# Antibody mutations at the surface of a NYN domain protein

The target is a NYN domain-containing protein from Fischerella thermalis, and the sequence used may cover only one domain.

Target sequence: MLKTQQKQQEILVSIYWDLQNVFLNQELVNLLLAFVKSQGQIVDKKVYYNSLVLHQAAEKKNLQNLGFSCIDVPCVLKNSADNQIKSDLIDDVHKHQSPNIVILVSGDGDFANSVSVLRQLGKKVIVRGDS

Starting antibody Fv: VH: QVQLQQSGPGLVKPSGTLSLTCAVSGASISSGYYYSWVRQSPGRGLEWIGGIIYGVASSYSPSLKSRVTMSVDQPKNQFSLHLTSVTAADTAVYYCAREGRPGSYWGQGTLVTVSS VL: DIQLTQSPSSLSVSVGDRVTITCRASQAINYNLAWYQQKPGKAPKLLLYAADVLQSGVPSRFSGSGSGTDFTLTISSLQPEDFATYYCQHLGGSLFFGGGTKVEIK

Folding the sequences together gives this model.
């Protein structure tokens, strides 16, 4: 019985964006998406926002139209968005079609441990902040 | 019912520091809302100064950021504005606000005059 | 930085008139715009956010439209309590206001 020949892997990329700490104008959002698309096939586009905050609730409308999964993290506890991102990262890298490249858009937060774990799992991790 | 009550001096000397406090009642300042300061003068209209989501993020107007600090006294449920090196151009009515969903709340306004 | 230009700077109108106020952004801001009403001696009051979403408790005669750079606030039938100054605000990383439009009795 012949072994199934493995096909050449497509490069899969996911992005996790903390809107509370990194707010981008339209030009920068377009550049970010162009960069993400240049890294491979997008399997997850996630943005984490707070619906209690007017400018984040307004930006959600635009990002939803651009195909982001908009995850509401109304902050009742400190670092709730960071914790939700960390939880989603762990879930996403263990699913059947997990990303090869993880892009984190955050200006703040304690992601050093998460980055280390992802790299130990063989993931390329790119961190982008404010500019 | 959420209320924002402002306090602080209405007269500040040139080159001094403008300091205002906003006391929040009926809600916790640590509950994820954006608390901000806005000022208004006849020559400039409404001008956003900056704001804070307690424990999460802060933002400041680029034109004021070198002179502005904001702080939260979480035990007192208050947030404050400090504007240094004031000139006559800083004379305005200052408002604190919580803009958000489902409601928005504003302080009563404080006229601050910068004069000798 | 985003600059918001409101027009007209003032207008004289009568009760029952349809009122249209415009706000133009110096670059595209998608739906990231709010509208405020301010009466003399009072704090501003939020009317709309995300260009066209009515804030709770605001009368349905107020509506907003636009995306990108050109935005409009419309009052379908002006009421006596609507004589006020109206401001647009960018809901971006910086929360800049427009210069205002004063709506006065004719």
């Amino acid at each position: 019985m012949l072994k199934t020949q493995q096909k050449q892997q497509e490069i899969l990329v996911s992005i996790y964006w903390d809107l509370q700490n990194v707010f981008l104008n339209q030009e920068l959002v377009n550049l970010l998406l162009a960069f993400v698309k240049s890294q491979g096939q997008i399997v997850d586009k996630k943005v984490y926002y707070n619906s209690l905050v007017l400018h984040q609730a307004a930006e959600k409308k635009n990002l939803q139209n651009l195909g982001f999964s908009c995850i509401d993290v109304p902050c009742v506890l400190k670092n709730s968005a960071d914790n939700q991102i960390k939880s989603d990262l762990i879930d996403d890298v263990h699913k059947h079609q997990s990303p090869n490249i993880v892009i984190l858009v955050s200006g703040d937060g304690d992601f050093a441990n998460s980055v280390s774990v992802l790299r130990q799992l063989g993931k390329k991790v790119i961190v982008r902040g404010d500019s | 019912q959420v209320q924002l009550q402002q306090s602080g001096p209405g007269l500040v000397k040139p080159s001094g520091t403008l300091s205002l406090t906003c006391a929040v009642s009926g809600a916790s300042i640590s509950s994820g809302y954006y608390y901000s300061w806005v000022r208004q003068s006849p020559g400039r209209g409404l001008e956003w100064i900056g704001g804070i989501i307690y424990g999460v993020a802060s933002s400041y107007s680029p034109s004021l950021k070198s002179r502005v600090t904001m702080s939260v006294d979480q035990p007192k449920n208050q947030f404050s504005l400090h504007l240094t090196s004031v000139t006559a151009a800083d004379t305005a009515v200052y408002y604190c606000a919580r803009e958000g969903r489902p409601g928005s709340y504003w302080g009563q306004g404080t006229l601050v005059t910068v004069s000798s | 930085d985003i600059q918001l230009t409101q027009s007209p700077s003032s207008l004289s109108v009568s009760v029952g008139d349809r009122v249209t106020i415009t706000c133009r952004a110096s670059q595209a801001i998608n739906y990231n715009l709010a509208w405020y009403q301010q009466k003399p001696g009072k704090a501003p009051k939020l009317l709309l956010y995300a260009a066209d979403v009515l804030q709770s408790g605001v009368p349905s005669r107020f509506s907003g439209s636009g995306s990108g750079t050109d935005f409009t606030l419309t009052i379908s039938s002006l009421q006596p309590e609507d004589f006020a100054t109206y401001y647009c605000q960018h809901l971006g990383g910086s929360l800049f206001f427009g210069g205002g439009t004063k709506v006065e009795i004719k």

The site centers on target residues Asn50 to Asn65, a loop running into a helix, flanked by Gln20 to Gln26 and Pro74 to Val76. Antibody residues are marked HC (heavy chain) or LC (light chain) and numbered sequentially along each chain; unmarked residues are the target's. Every structure and outcome here is a computed view of the interface, not a laboratory measurement. Each variant is made from and compared with the baseline, the best design so far.

## Around the target helix and its flanking loops

The first variant puts leucine in place of HC Glu99, histidine in place of HC Arg101, tyrosine in place of LC Asn32 and aspartate in place of LC Gly92. Originally, the glutamate rests against Leu54, the arginine skims that area, the asparagine hydrogen-bonds to Glu59, and the glycine grazes Phe23 and His55. Predicted affinity falls sharply, and no reliable complex emerges. Losing the Glu59 bond may contribute.

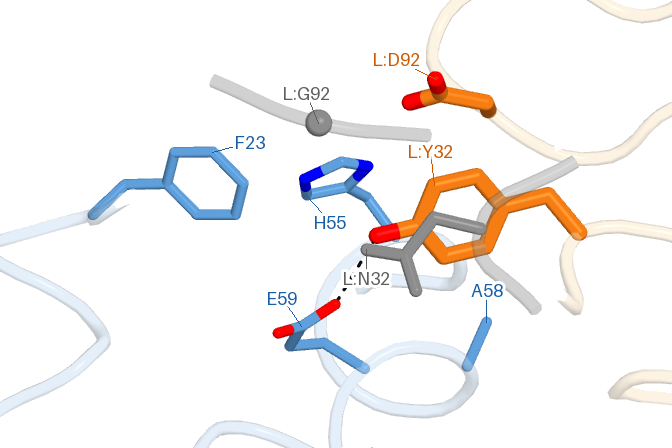
Tyrosine in place of LC Asn32 and aspartate in place of LC Gly92, with old side chains gray, new ones orange, and target Phe23, His55, Ala58 and Glu59 blue. These views use one predicted model apiece and draw its polar contacts as dashes; the text goes by what most predictions agree on, which may be fewer bonds.

Next come tryptophan in place of HC Tyr33, glycine in place of LC Tyr49, glutamate in place of LC Asp52 and aspartate in place of LC Gly92. The tyrosines contact Leu52 and Leu54 respectively, LC Asp52 forms a salt bridge with Lys61, and LC Gly92 borders His55. Computed binding goes down steeply. The antibody's placement is uncertain, but stripping aromatic cover from Leu54 is one plausible cost.

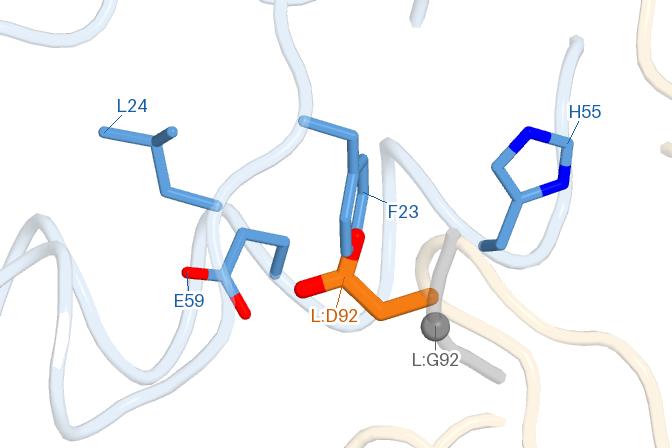
Aspartate in place of LC Gly92, overlaid on the baseline pose near target Phe23, His55 and Glu59.

Another variant has threonine in place of HC Ser30, phenylalanine in place of HC Tyr33, leucine in place of HC Ile53 and arginine in place of LC Gly93. The old residues, in order, brush Val76, contact Leu52, contact Val53 and graze Phe23. Predicted affinity is essentially unchanged, so the baseline stays. The conservative HC mutations keep their partners, and the arginine lies against Phe23 without evident net benefit.

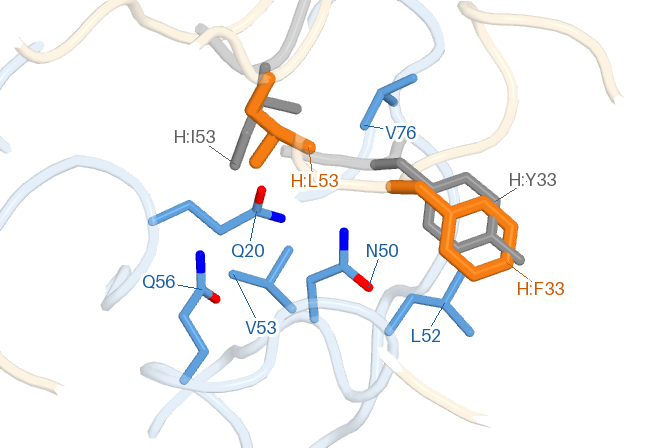
Leucine in place of HC Ile53 and phenylalanine in place of HC Tyr33, near target Leu52 and Val53.

Histidine in place of HC Ser31 and leucine in place of HC Gly55 accompany aspartate in place of LC Asn30 and serine in place of LC Asp52. The HC originals lightly touch the target around Val76 and Lys78, while the LC originals bond to Gln26, Asn62 and Lys61. The predicted effect is strongly negative, leaving no dependable structure. Removing the charge that pairs with Lys61 may be partly responsible.

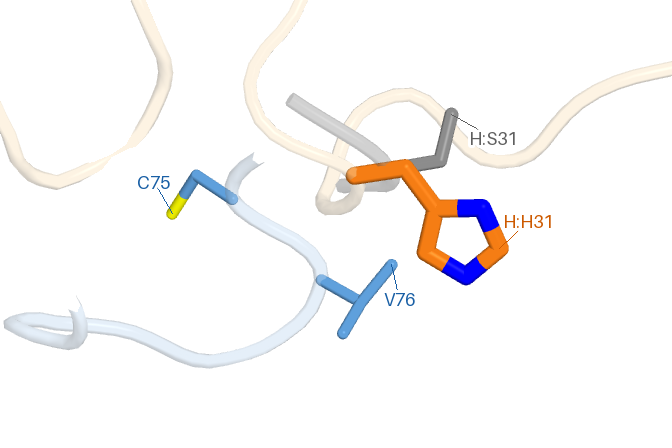
Histidine in place of HC Ser31, overlaid on the baseline pose beside target Cys75 and Val76.

A single mutation puts glutamine in place of HC Pro102, which has no consistent target contact. Predicted affinity falls. Glutamine has none either, so contacts do not explain the result; proline's rigidity may help shape CDR-H3.

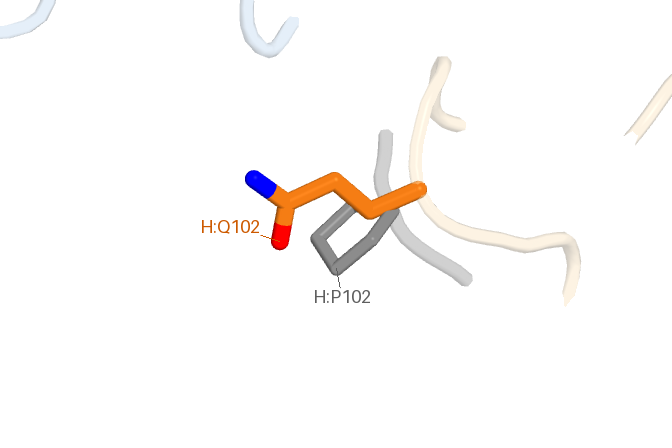
Glutamine in place of HC Pro102, with no target residue near enough to draw.

The next variant carries tryptophan in place of HC Tyr35, valine in place of HC Ile53, serine in place of LC Asn30 and lysine in place of LC Leu95. The tyrosine has no stable target partner, the isoleucine meets Val53, the asparagine bonds to Gln26 and Asn62, and the leucine meets His55. The set is computed to be highly unfavorable. Its geometry is unresolved, though a charge replacing the nonpolar contact at His55 could be costly.

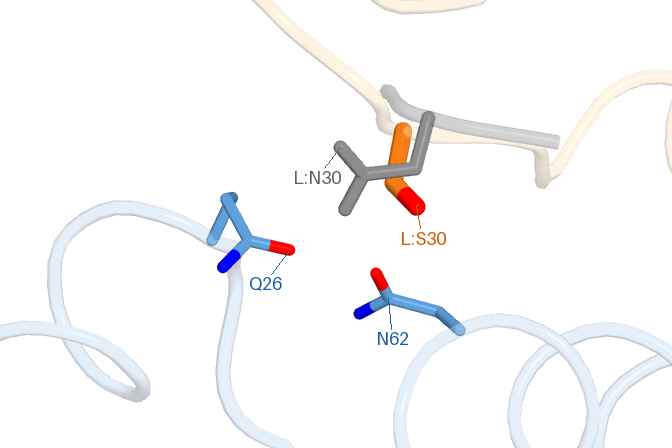
Serine in place of LC Asn30, near target Gln26 and Asn62.

Arginine in place of HC Tyr34 changes a residue lying against Val53 and His55. Computed binding goes down sharply with this mutation alone, and no trustworthy arrangement remains. A flexible, charged chain probably substitutes poorly for a flat ring against valine and histidine.

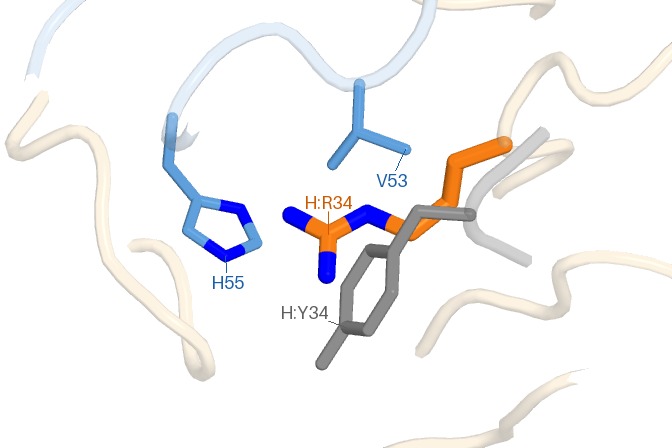
Arginine in place of HC Tyr34, beside target Val53 and His55.

Asparagine in place of HC Ser30 alters a glancing contact with Val76. The predicted effect is neutral, and the mutation is not kept. The contact stays marginal, suggesting that this edge position tolerates small polar residues.

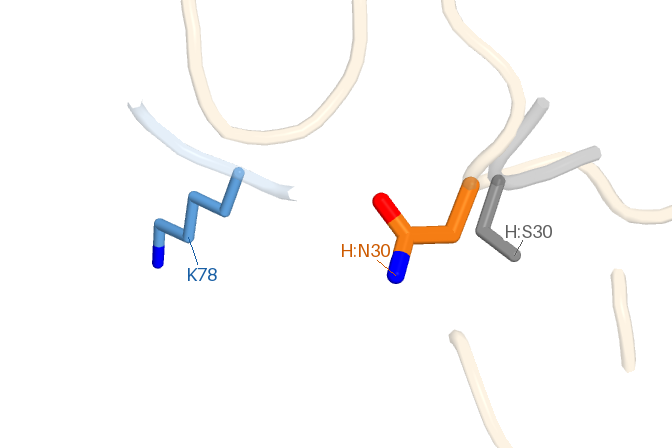
Asparagine in place of HC Ser30, with target Lys78.

Glutamine in place of HC Glu99 and serine in place of HC Gly100 join arginine in place of LC Asn30 and serine in place of LC Tyr31. The HC originals adjoin Leu54, the asparagine bonds to Gln26 and Asn62, and the tyrosine leans on Lys61. Predicted affinity falls far below the baseline. Without a credible pose, effects at Leu54 cannot be separated from those further along the helix.

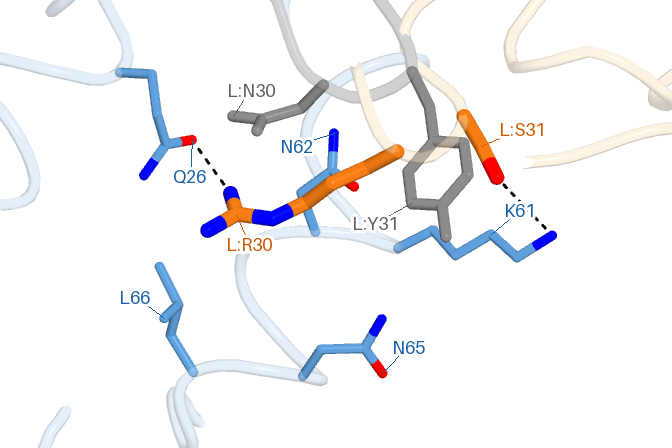
Arginine in place of LC Asn30 and serine in place of LC Tyr31, near target Gln26, Lys61 and Asn62.

## The Asn50 to His55 segment

One variant pairs phenylalanine in place of HC Gly32 with serine in place of LC Ala50. The glycine's backbone hydrogen-bonds to Asn50 and Cys75; the alanine touches Ala58 and bonds through its backbone to Lys61. The pair is computed to be very unfavorable, with no settled binding mode. Such close backbone approaches may leave little room for larger side chains.

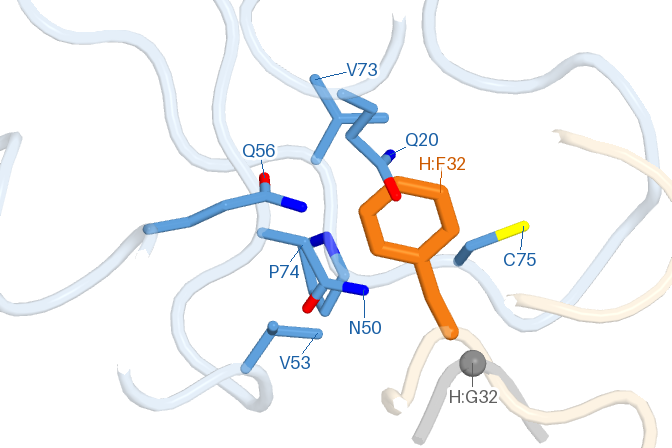
Phenylalanine in place of HC Gly32, overlaid on the baseline pose near target Asn50 and Cys75.

Leucine in place of HC Gly32 comes with aspartate in place of LC Tyr31 and arginine in place of both LC Tyr49 and LC Leu95. The originals engage Asn50 and Cys75, Lys61, Leu54, and His55, respectively. Computed binding goes down greatly, and the docking is unreliable. Crowding at the glycine and charges at hydrophobic contacts are both possible causes.

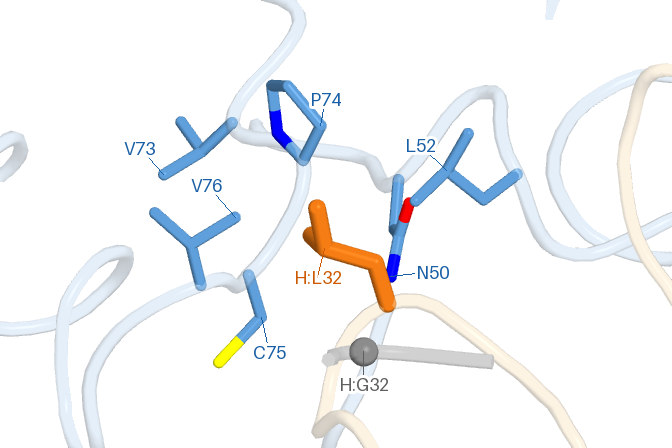
Leucine in place of HC Gly32, overlaid on the baseline pose near target Asn50, Leu52 and Cys75.

Another set puts glycine in place of HC Ser30, phenylalanine in place of HC Tyr34, serine in place of HC Gly55 and aspartate in place of LC Tyr49. The small originals skim Val76 and Lys78, while the tyrosines cover Val53, His55 and Leu54. The predicted effect is severely negative. No clear pose results, but a carboxylate facing Leu54 is a reasonable suspect.

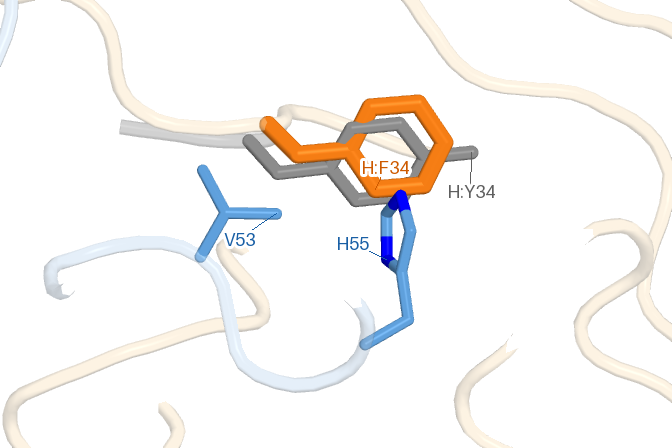
Phenylalanine in place of HC Tyr34, overlaid on the baseline pose beside target Val53 and His55.

Proline in place of HC Arg101 changes a residue that only brushes Ser51, Leu52, Leu54 and Ala57. Predicted affinity rises, and this variant becomes the baseline. The proline nestles against Leu52 and Leu54, and HC Pro102 now reaches Leu52. A compact nonpolar ring probably suits these leucines better than arginine does, and may also stiffen the loop.

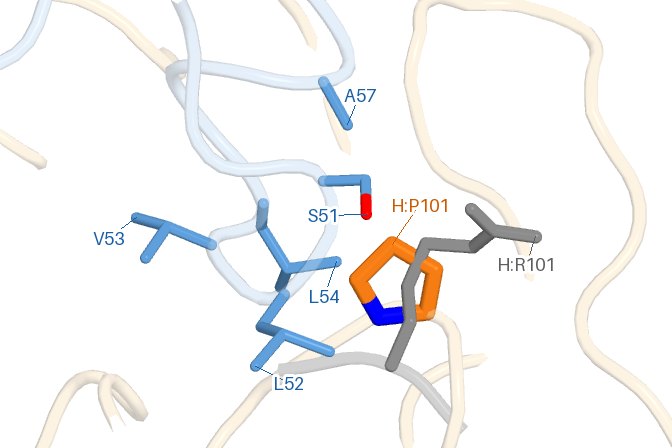
Proline in place of HC Arg101, near target Leu52 and Leu54.

## The Gln20 to Gln26 flank

Glutamate in place of LC Gly93, which grazes Phe23, is combined with tyrosine in place of LC Ser94, which lacks a regular target contact. Computed binding goes up, and both mutations carry forward. The glutamate rests against Phe23, while the tyrosine finds no steady partner. Elsewhere, LC Asn30 regains a hydrogen bond to Asn62, and LC Tyr31 loses a contact it has with Asn62 in the preceding baseline. Covering Phe23 may help, although neither mutation is tested alone.

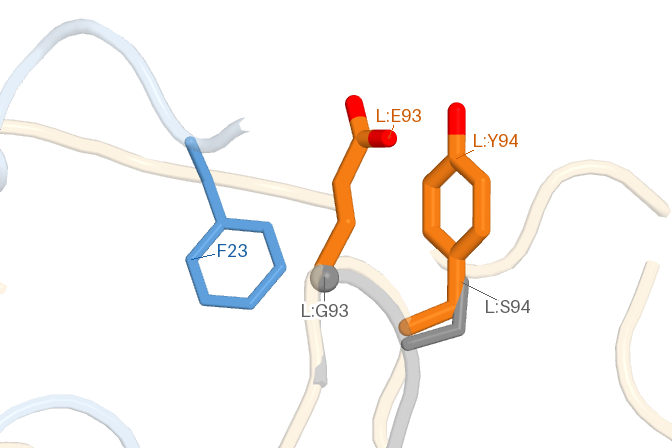
Glutamate in place of LC Gly93 and tyrosine in place of LC Ser94, with target Phe23.

The following variant has asparagine in place of HC Val56, lysine in place of both HC Glu99 and LC Gly92, and alanine in place of LC Leu95. The valine contacts Gln20, the glutamate Leu54 and the leucine His55, while the glycine skirts Phe23 and His55. Predicted affinity falls steeply, and the complex is poorly defined. Added positive charge and reduced nonpolar contact could both matter.

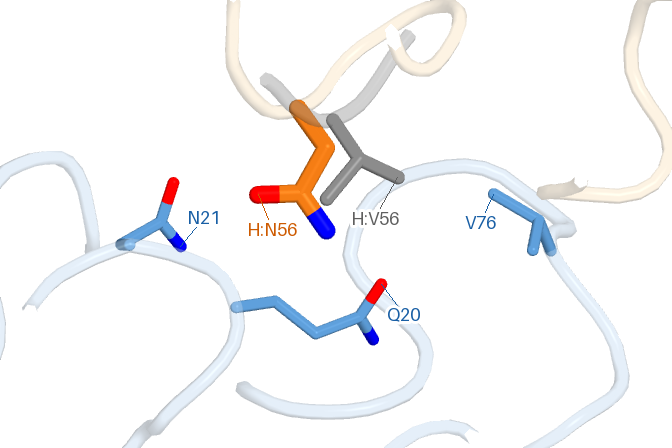
Asparagine in place of HC Val56, overlaid on the baseline pose near target Gln20, Asn21 and Val76.

Leucine in place of HC Ile53 and serine in place of HC Ala57 accompany valine in place of LC Asn30 and asparagine in place of LC Glu93. The old residues, in order, meet Val53, brush Gln20 and Asn21, hydrogen-bond to Asn62, and touch Phe23. The predicted effect is positive, and all four are kept.

LC Asn93 retains the Phe23 contact and adds a hydrogen bond to that residue's backbone. LC Val30 gives up hydrogen bonding but fits against Gln26 and Asn62, while LC Tyr31 now touches Asn62 and bonds to Asn65. HC Leu53 still meets Val53, and HC Ser57 skims Gln20. The LC contacts offer a plausible explanation, but no single mutation can be credited.

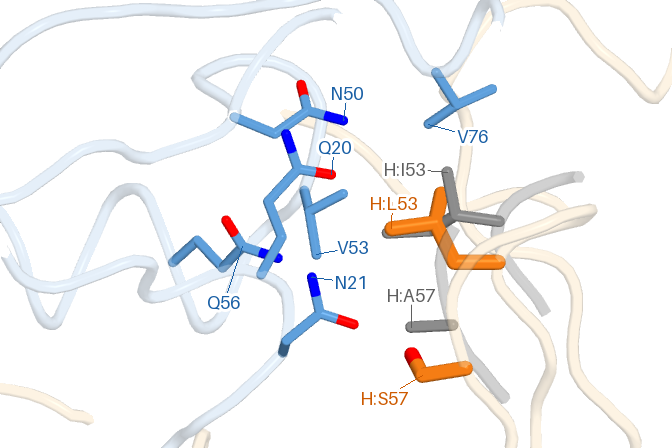
Leucine in place of HC Ile53 and serine in place of HC Ala57, near target Gln20, Asn21 and Val53.

## The whole interface

This last variant is the best overall, with a confidently modelled interface and predicted affinity far above the start.

Final sequences: VH: QVQLQQSGPGLVKPSGTLSLTCAVSGASISSGYYYSWVRQSPGRGLEWIGGILYGVSSSYSPSLKSRVTMSVDQPKNQFSLHLTSVTAADTAVYYCAREGPPGSYWGQGTLVTVSS VL: DIQLTQSPSSLSVSVGDRVTITCRASQAIVYNLAWYQQKPGKAPKLLLYAADVLQSGVPSRFSGSGSGTDFTLTISSLQPEDFATYYCQHLGNYLFFGGGTKVEIK

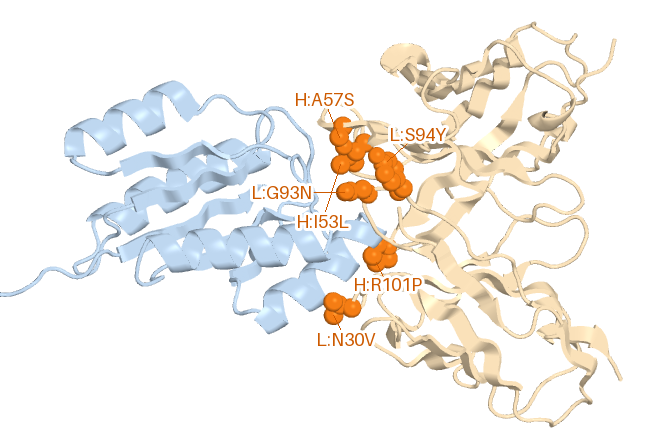
The final complex, with the target pale blue, the antibody pale orange and side chains that differ from the start as orange spheres.

The predictions favor aromatic and nonpolar cover for target Leu52 to His55. The clearest evidence, from single mutations, supports HC Tyr34, HC Pro101 and HC Pro102. HC Tyr33, HC Leu53, HC Glu99, LC Leu46, LC Tyr49, LC Leu91 and LC Leu95 complete that surface.

Around it, the favored design keeps HC Gly32 and LC Ala50 small where their backbones bond to the target, and pairs LC Asp52 with Lys61 and LC Asn32 with Glu59. At the edges, it sets HC Val56 against Gln20, LC Val30 and LC Tyr31 against Asn62, and polar LC Asn93 against Phe23.

The predictions disfavor arginine in place of HC Tyr34 and glutamine in place of HC Pro102. Less certainly, because the evidence comes from combined mutations, they also disfavor bulk at HC Gly32 and charge at LC Tyr49, LC Gly92 or LC Leu95.